User: The target is 5-carboxymethyl-2-hydroxymuconate Delta-isomerase from Acinetobacter, and the binder is a nanobody.

Target sequence: MPHIIVEQSANLKNIDAIDLLTELNHALFASGSVAHIDEIKSRLRIDDDFVIGSGNHHQAYIHVKIHLLSGRTFEQKQKISECVMQRLKQYKFFNADQLELQLCVELIEMDREFYIKTKLNLN

Starting nanobody: QVQLVESGGRLVQTGGSLRLSCAASGDTDSISLMGWFRQAPGKEREFVAAIFLKDDSTYYADSVAGRFTISRDNAKNTVALQMNSLKPEDTAIYYCAAVLGLRNSKASEYWGQGTQVTVSS

Predicted complex (target, then binder):
Amino acid sequence: MPHIIVEQSANLKNIDAIDLLTELNHALFASGSVAHIDEIKSRLRIDDDFVIGSGNHHQAYIHVKIHLLSGRTFEQKQKISECVMQRLKQYKFFNADQLELQLCVELIEMDREFYIKTKLNLN
Amino acid sequence: QVQLVESGGRLVQTGGSLRLSCAASGDTDSISLMGWFRQAPGKEREFVAAIFLKDDSTYYADSVAGRFTISRDNAKNTVALQMNSLKPEDTAIYYCAAVLGLRNSKASEYWGQGTQVTVSS
Repeated sequence: MPHIIVEQSANLKNIDAIDLLTELNHALFASGSVAHIDEIKSRLRIDDDFVIGSGNHHQAYIHVKIHLLSGRTFEQKQKISECVMQRLKQYKFFNADQLELQLCVELIEMDREFYIKTKLNLN
Repeated sequence: QVQLVESGGRLVQTGGSLRLSCAASGDTDSISLMGWFRQAPGKEREFVAAIFLKDDSTYYADSVAGRFTISRDNAKNTVALQMNSLKPEDTAIYYCAAVLGLRNSKASEYWGQGTQVTVSS
């Protein structure tokens, strides 16, 4: 059920998207938030048009949005966000331009009543 | 294609210590994460601890932090869980898990058969 959406500024170059998303899926799984890793769906989007502050410095961002079903306690949600942030902080980004990278993790609850998932075997 | 064998589960007294081991065999080169989960009777399976094999970073459930330590064992693709200051609440079947980190492949998780840990009063 969890969805991870990563949005990054385009000036952060040479990210191996599959490797990064896999690391974040593993961190979310290691937080104890899901029973099976195959429940986690993640994707990365690059923001070609972006501004940080006044736009006059070497800054970049990675914004990780974690969408989870409702029903967890505050402490559980805080732990999930912290686990993902910890793994993101340890991730080795290539930075030839000496960018200051802002790492952002946001947890967003999805209402159980309005979320539907099923599996379909395609042939 | 990955087989996990847990060992070390037994009966111990409250306050005691126990060390679990999990050995992975088969197609192990792609394992990215190994860890421990546990399931008590009538409860859902819960996360205990994990170690990332790339950099040995460790993660713990709040209920075991400071008492349990996950580490790489002396043998390749073997992880251990050192459990200290055991409480009756730690009584559960402990399962070893391994997660593969393959590029462009179907992600896979593998589970052992479990080892019983019982903590008596």

Where does it sit?

Expert: Mainly on two helical stretches of the target, one carrying Glu23, His26, Phe29 and Ala30, the other Lys79, Cys83, Gln86, Arg87 and Gln90. It also reaches the target's His36 and Ile37. Numbering is sequential along each chain, not an antibody scheme. All structures and binding outcomes here are predictions, with no measurements behind them.

User: Each trial modifies the template, the best design so far. What comes of changing the nanobody's valine 99 to tyrosine, asparagine 104 to threonine and glutamate 109 to tryptophan, all in CDR3?

Expert: The variant underperforms badly in silico, with no reliable pose. In the template, Val99 rests against the target's His26, Phe29 and Ile37, Glu109 hydrogen-bonds to His36 and the Ile37 backbone, and Asn104 has no lasting contact. Bulky rings might disrupt that arrangement, but no single substitution can be blamed.

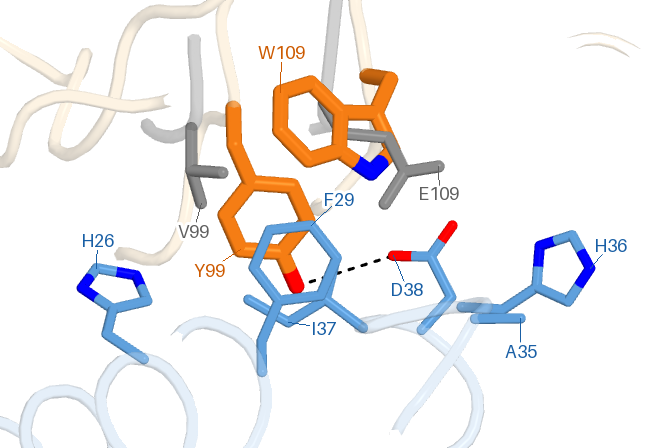
Glutamate 109 to tryptophan and valine 99 to tyrosine near the target's His26, Phe29, His36 and Ile37, with old side chains gray, new ones orange and target residues blue. Here and below, any dashes link polar atoms that lie close in one sampled model; a bond that most other predictions lack is treated as absent in the text.

User: What about threonine 58 to lysine, in CDR2?

Expert: It performs on a par with the template in silico. Neither side chain engages the target steadily, so the added charge probably finds no partner. Thr58 stays.

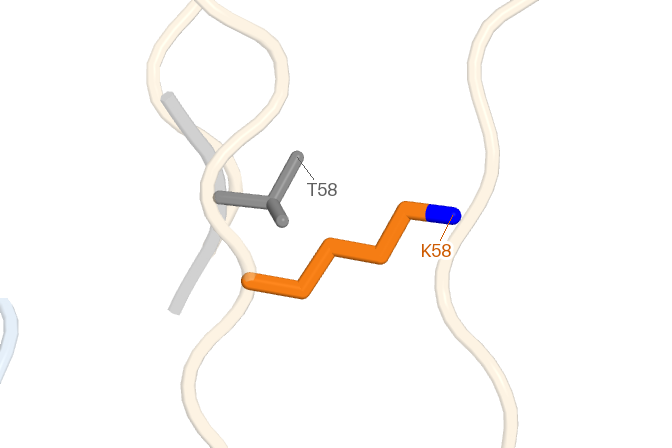
Threonine 58 to lysine, with no target residue close enough to draw.

User: And leucine 100 to asparagine, in CDR3?

Expert: The predicted result is essentially unchanged, and Leu100 remains. Both residues only graze the target's His26, which may be why swapping a greasy side chain for a polar one matters little.

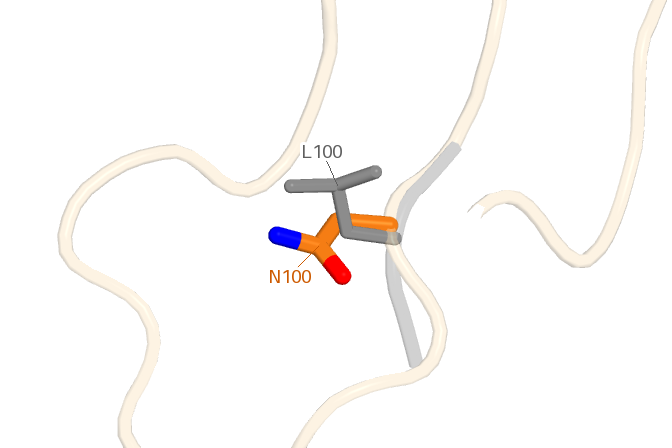
Leucine 100 to asparagine, with no target residue within drawing range.

User: How do leucine 33 to tyrosine in CDR1, tyrosine 59 to phenylalanine in CDR2 and asparagine 104 to aspartate fare together?

Expert: They underperform in silico, and the placement becomes uncertain. Leu33 originally lies against the target's Phe29, and Tyr59 against Cys83 and Gln86. Added bulk, a lost hydroxyl or a new negative charge could each be responsible. None is kept.

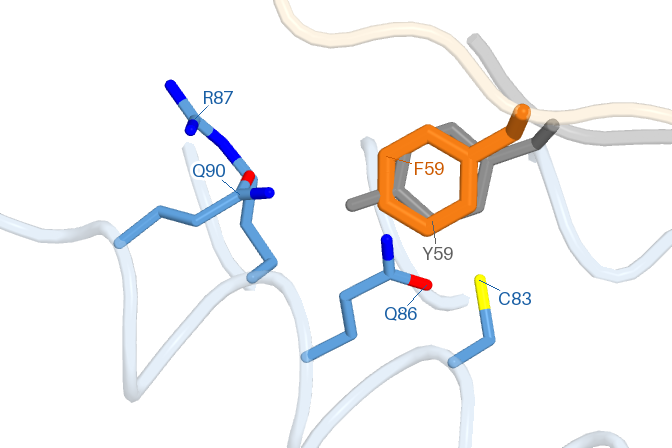
Tyrosine 59 to phenylalanine beside the target's Cys83, Gln86, Arg87 and Gln90.

User: What does valine 99 to proline do alone?

Expert: It underperforms the template in silico and yields no dependable pose. Valine fits against the target's His26, Phe29 and Ile37. Proline is also nonpolar, but it restricts the backbone and lacks an amide hydrogen, so it may distort the base of CDR3.

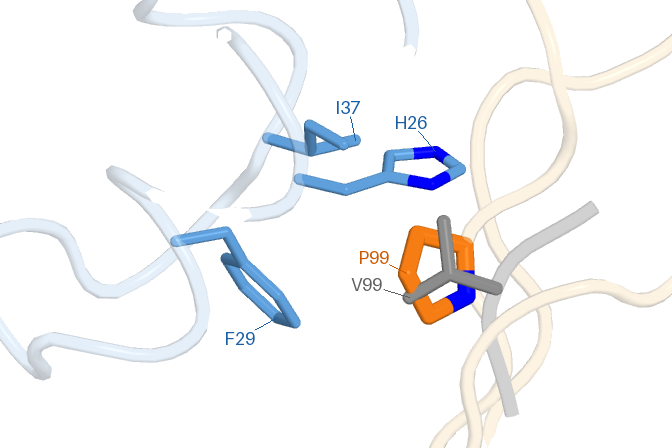
Valine 99 to proline beside the target's His26, Phe29 and Ile37.

User: And asparagine 104 to tyrosine?

Expert: In silico it underperforms, leaving the pose unresolved. Asn104 has no steady partner on the target, so the contacts don't explain this. An effect on loop shape is possible, and asparagine stays.

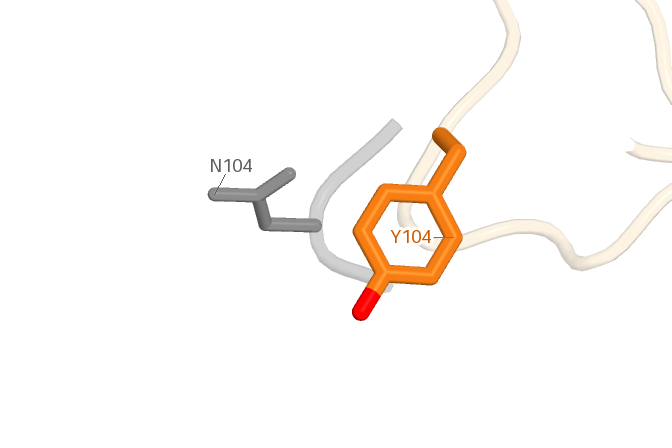
Asparagine 104 to tyrosine, laid onto the earlier design's pose, with no target residue near enough to show.

User: What happens with serine 57 to isoleucine, in CDR2?

Expert: It comes out level in silico. Serine hydrogen-bonds to the target's Gln90, whereas isoleucine leans against that residue. Packing appears to compensate for the lost bond, but the template keeps Ser57.

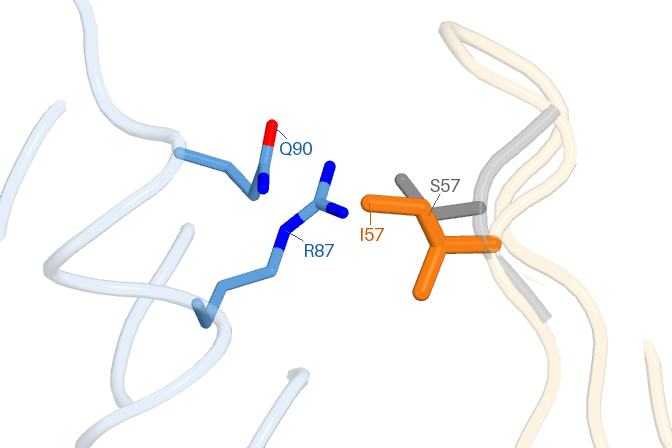
Serine 57 to isoleucine near the target's Arg87 and Gln90.

User: How about phenylalanine 52 to tyrosine, also in CDR2?

Expert: This one underperforms in silico and is dropped. Phe52 nestles among the target's His26, Ala30 and Arg87, while the tyrosine variant has no convincing pose. The extra hydroxyl may lack room or a hydrogen-bond partner there.

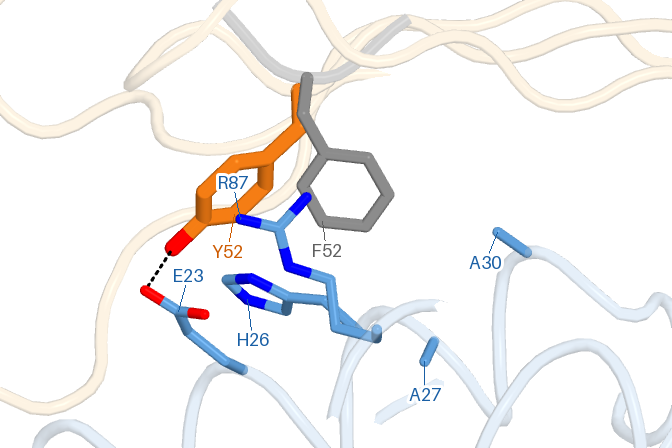
Phenylalanine 52 to tyrosine among the target's Glu23, His26, Ala27, Ala30 and Arg87.

User: And lysine 54 to arginine, in the same loop?

Expert: Arginine outperforms lysine in silico and enters the template. Lys54 forms a salt bridge with the target's Glu23. Arg54 keeps it, packs against that residue and also pairs with Asp19. Its broad guanidinium group seems suited to spanning these acids, despite the like charge of the target's Arg87 nearby. The nanobody's Tyr59 also gains a hydrogen bond to the Cys83 backbone.

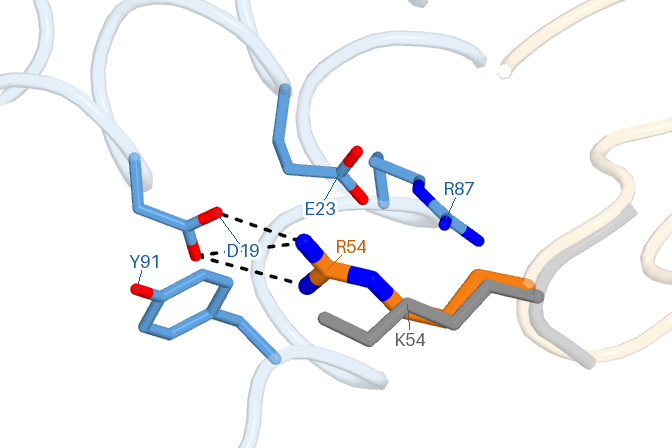
Lysine 54 to arginine near the target's Asp19, Glu23, Arg87 and Tyr91.

User: What about serine 32 to asparagine, in CDR1?

Expert: It outperforms the template by a wide margin in silico and is carried forward with Arg54. Serine hydrogen-bonds only to the target's His26. Asparagine retains that bond, packs against the histidine and adds a bond to Glu23. Its longer reach and its amide, both donor and acceptor, plausibly let it link these neighbors on the helix.

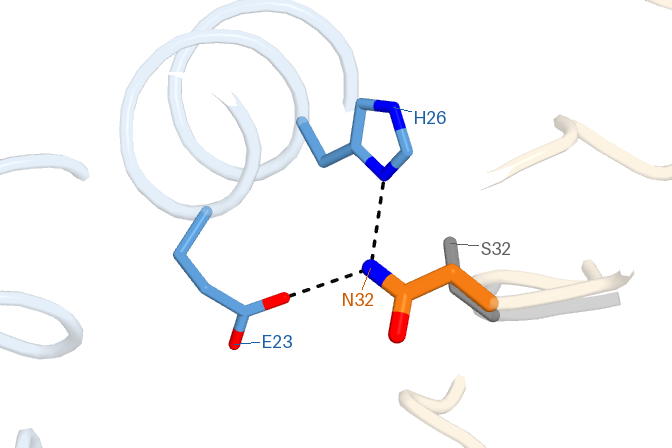
Serine 32 to asparagine beside the target's Glu23 and His26.

User: How do valine 99 to phenylalanine, leucine 100 to proline and glycine 101 to alanine do together?

Expert: They roughly match the template in silico and aren't adopted. Phe99 still meets the target's Phe29 and Ile37, but not His26. Leu100 by now has a backbone hydrogen bond to His26, which proline loses, and position 101 shifts from brushing His26 to brushing Thr22. The nanobody's Glu109 lets go of His36 and sits near the like-charged Asp38. The contacts don't show why these losses cost so little.

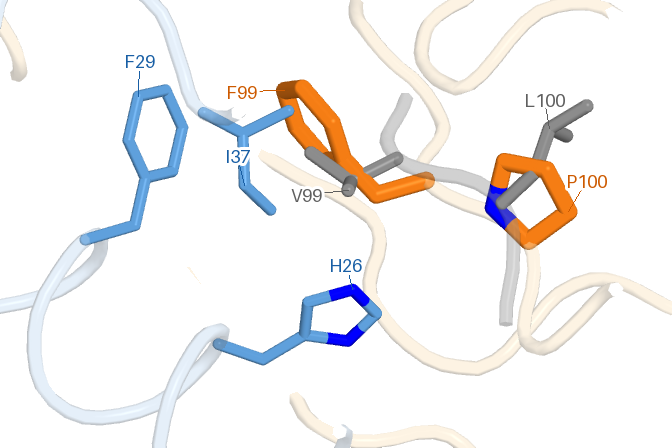
Valine 99 to phenylalanine and leucine 100 to proline near the target's His26, Phe29 and Ile37.

User: What does tyrosine 59 to methionine do?

Expert: It underperforms heavily in silico, so tyrosine stays. In this template, Tyr59 covers the target's Ala30, Cys83 and Gln86 and hydrogen-bonds to the backbone of Cys83 and Arg87. Methionine packs only against Ala27 and Cys83, though the nanobody's Trp111 now reaches Phe29. A flexible thioether apparently cannot replace a broad ring with a hydroxyl.

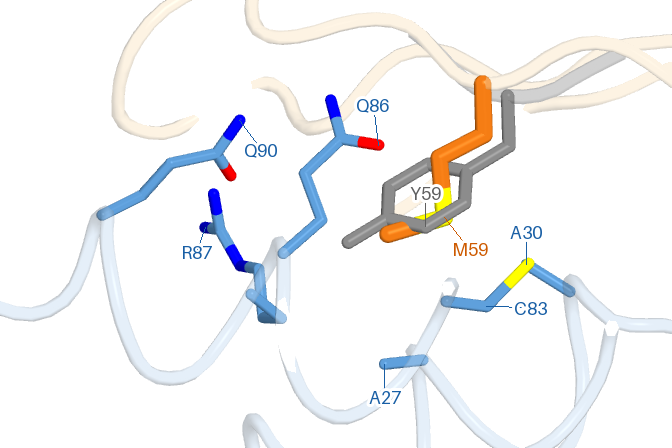
Tyrosine 59 to methionine among the target's Ala27, Ala30, Cys83, Gln86 and Arg87.

User: And phenylalanine 52 to tyrosine on the current template?

Expert: Here it underperforms sharply in silico, again without a trustworthy pose. Phe52 now sits among the target's Glu23, His26, Ala27 and Arg87. The same direction on both templates suggests a snug site that disfavors the hydroxyl.

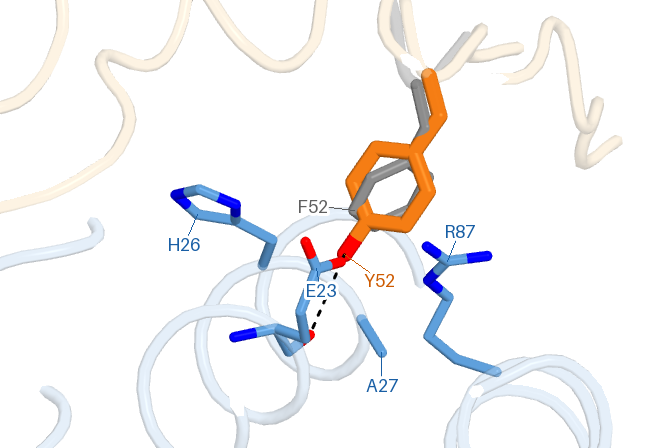
Phenylalanine 52 to tyrosine beside the target's Glu23, His26, Ala27 and Arg87.

User: What of leucine 33 to alanine, arginine 54 to glycine and leucine 100 to phenylalanine?

Expert: The combination greatly underperforms in silico and cannot be placed reliably. Glycine cannot make Arg54's salt bridges to the target's Asp19 and Glu23, a plausible cause. But Leu33 skims His26, Phe29 and Ala30, and Leu100's backbone bonds to His26, so those substitutions may contribute too. The template stands.

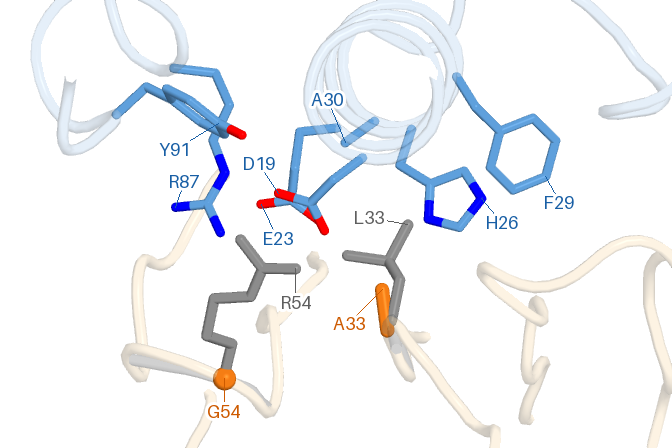
Arginine 54 to glycine and leucine 33 to alanine, laid onto the earlier design's pose, near the target's Asp19, Glu23, His26 and Phe29.

User: How about threonine 58 to alanine, with leucine 102 to glycine and alanine 107 to arginine in CDR3?

Expert: Together they outperform the template in silico, and all are kept. Thr58 has by now a backbone hydrogen bond to the target's Gln86, which Ala58 merely brushes. Positions 102 and 107 have no steady contact before or after. However, the nanobody's unchanged Arg103 gains a salt bridge with Asp16 and packs against Ile18. CDR3 may be settling differently, though no single substitution can be credited.

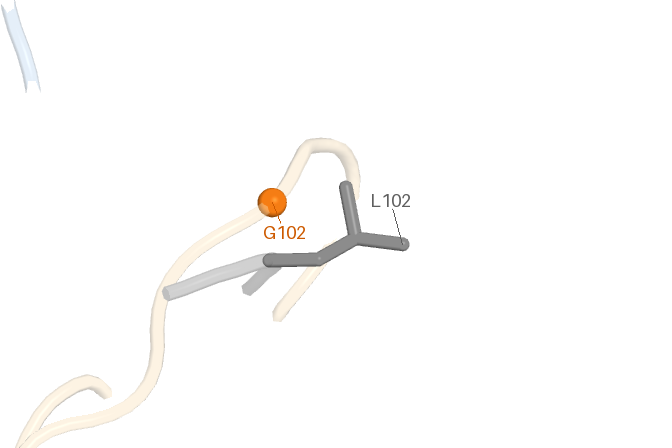
Leucine 102 to glycine, with no target residue close enough to appear.

User: And asparagine 32 to tyrosine, phenylalanine 52 to tyrosine and glycine 101 to serine?

Expert: In silico this set underperforms severely, with no credible pose, and is discarded. It removes the Asn32 amide that links the target's Glu23 and His26, and enlarges Gly101, which grazes Thr22 and His26. Tyr52 is already unfavorable alone, so the other substitutions' effects are unclear.

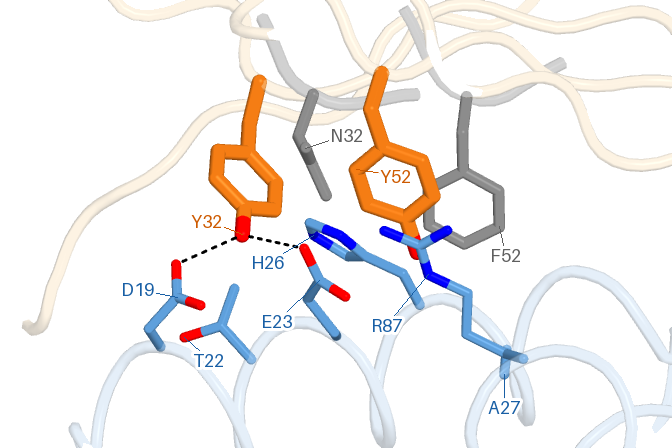
Phenylalanine 52 to tyrosine and asparagine 32 to tyrosine near the target's Thr22, Glu23, His26, Ala27 and Arg87.

User: Which design comes out best overall?

Expert: The one carrying Asn32, Arg54, Ala58, Gly102 and Arg107. It far outperforms the starting nanobody in silico, and its interface is predicted with confidence.

Final sequence: QVQLVESGGRLVQTGGSLRLSCAASGDTDSINLMGWFRQAPGKEREFVAAIFLRDDSAYYADSVAGRFTISRDNAKNTVALQMNSLKPEDTAIYYCAAVLGGRNSKRSEYWGQGTQVTVSS

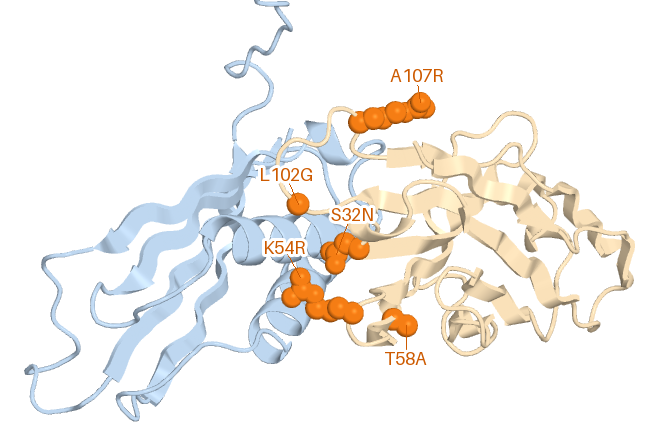
The whole final complex, with the target pale blue, the nanobody pale orange and side chains that differ from the start as orange spheres.

User: So what does this target want from a binder?

Expert: The predictions favor an aromatic core with well-matched polar partners around it. On the nanobody, that means phenylalanine at 52 between the helical stretches, tyrosine at 59 for packing and backbone hydrogen bonding, an amide at 32 for the target's Glu23 and His26, and arginine at 54 for Asp19 and Glu23. Nonpolar Val99 suits the target's Phe29 and Ile37, with phenylalanine tolerated in one combination.

Other modelled contacts are never tested individually. The nanobody's Phe37 and Phe47 cover the target's Phe29 and Ala30, respectively. Its Asp55, Asp62 and Arg103 pair with the target's Arg87, Lys79 and Asp16, while its Ser108 bonds to Asp38 and Glu109 to His36 and Ile37.

Nanobody positions 57, 58 and 100 appear more forgiving. The predictions argue against tyrosine at 52 or 104, methionine at 59 and proline at 99, and they suggest caution in removing the side chains that meet the target's Glu23.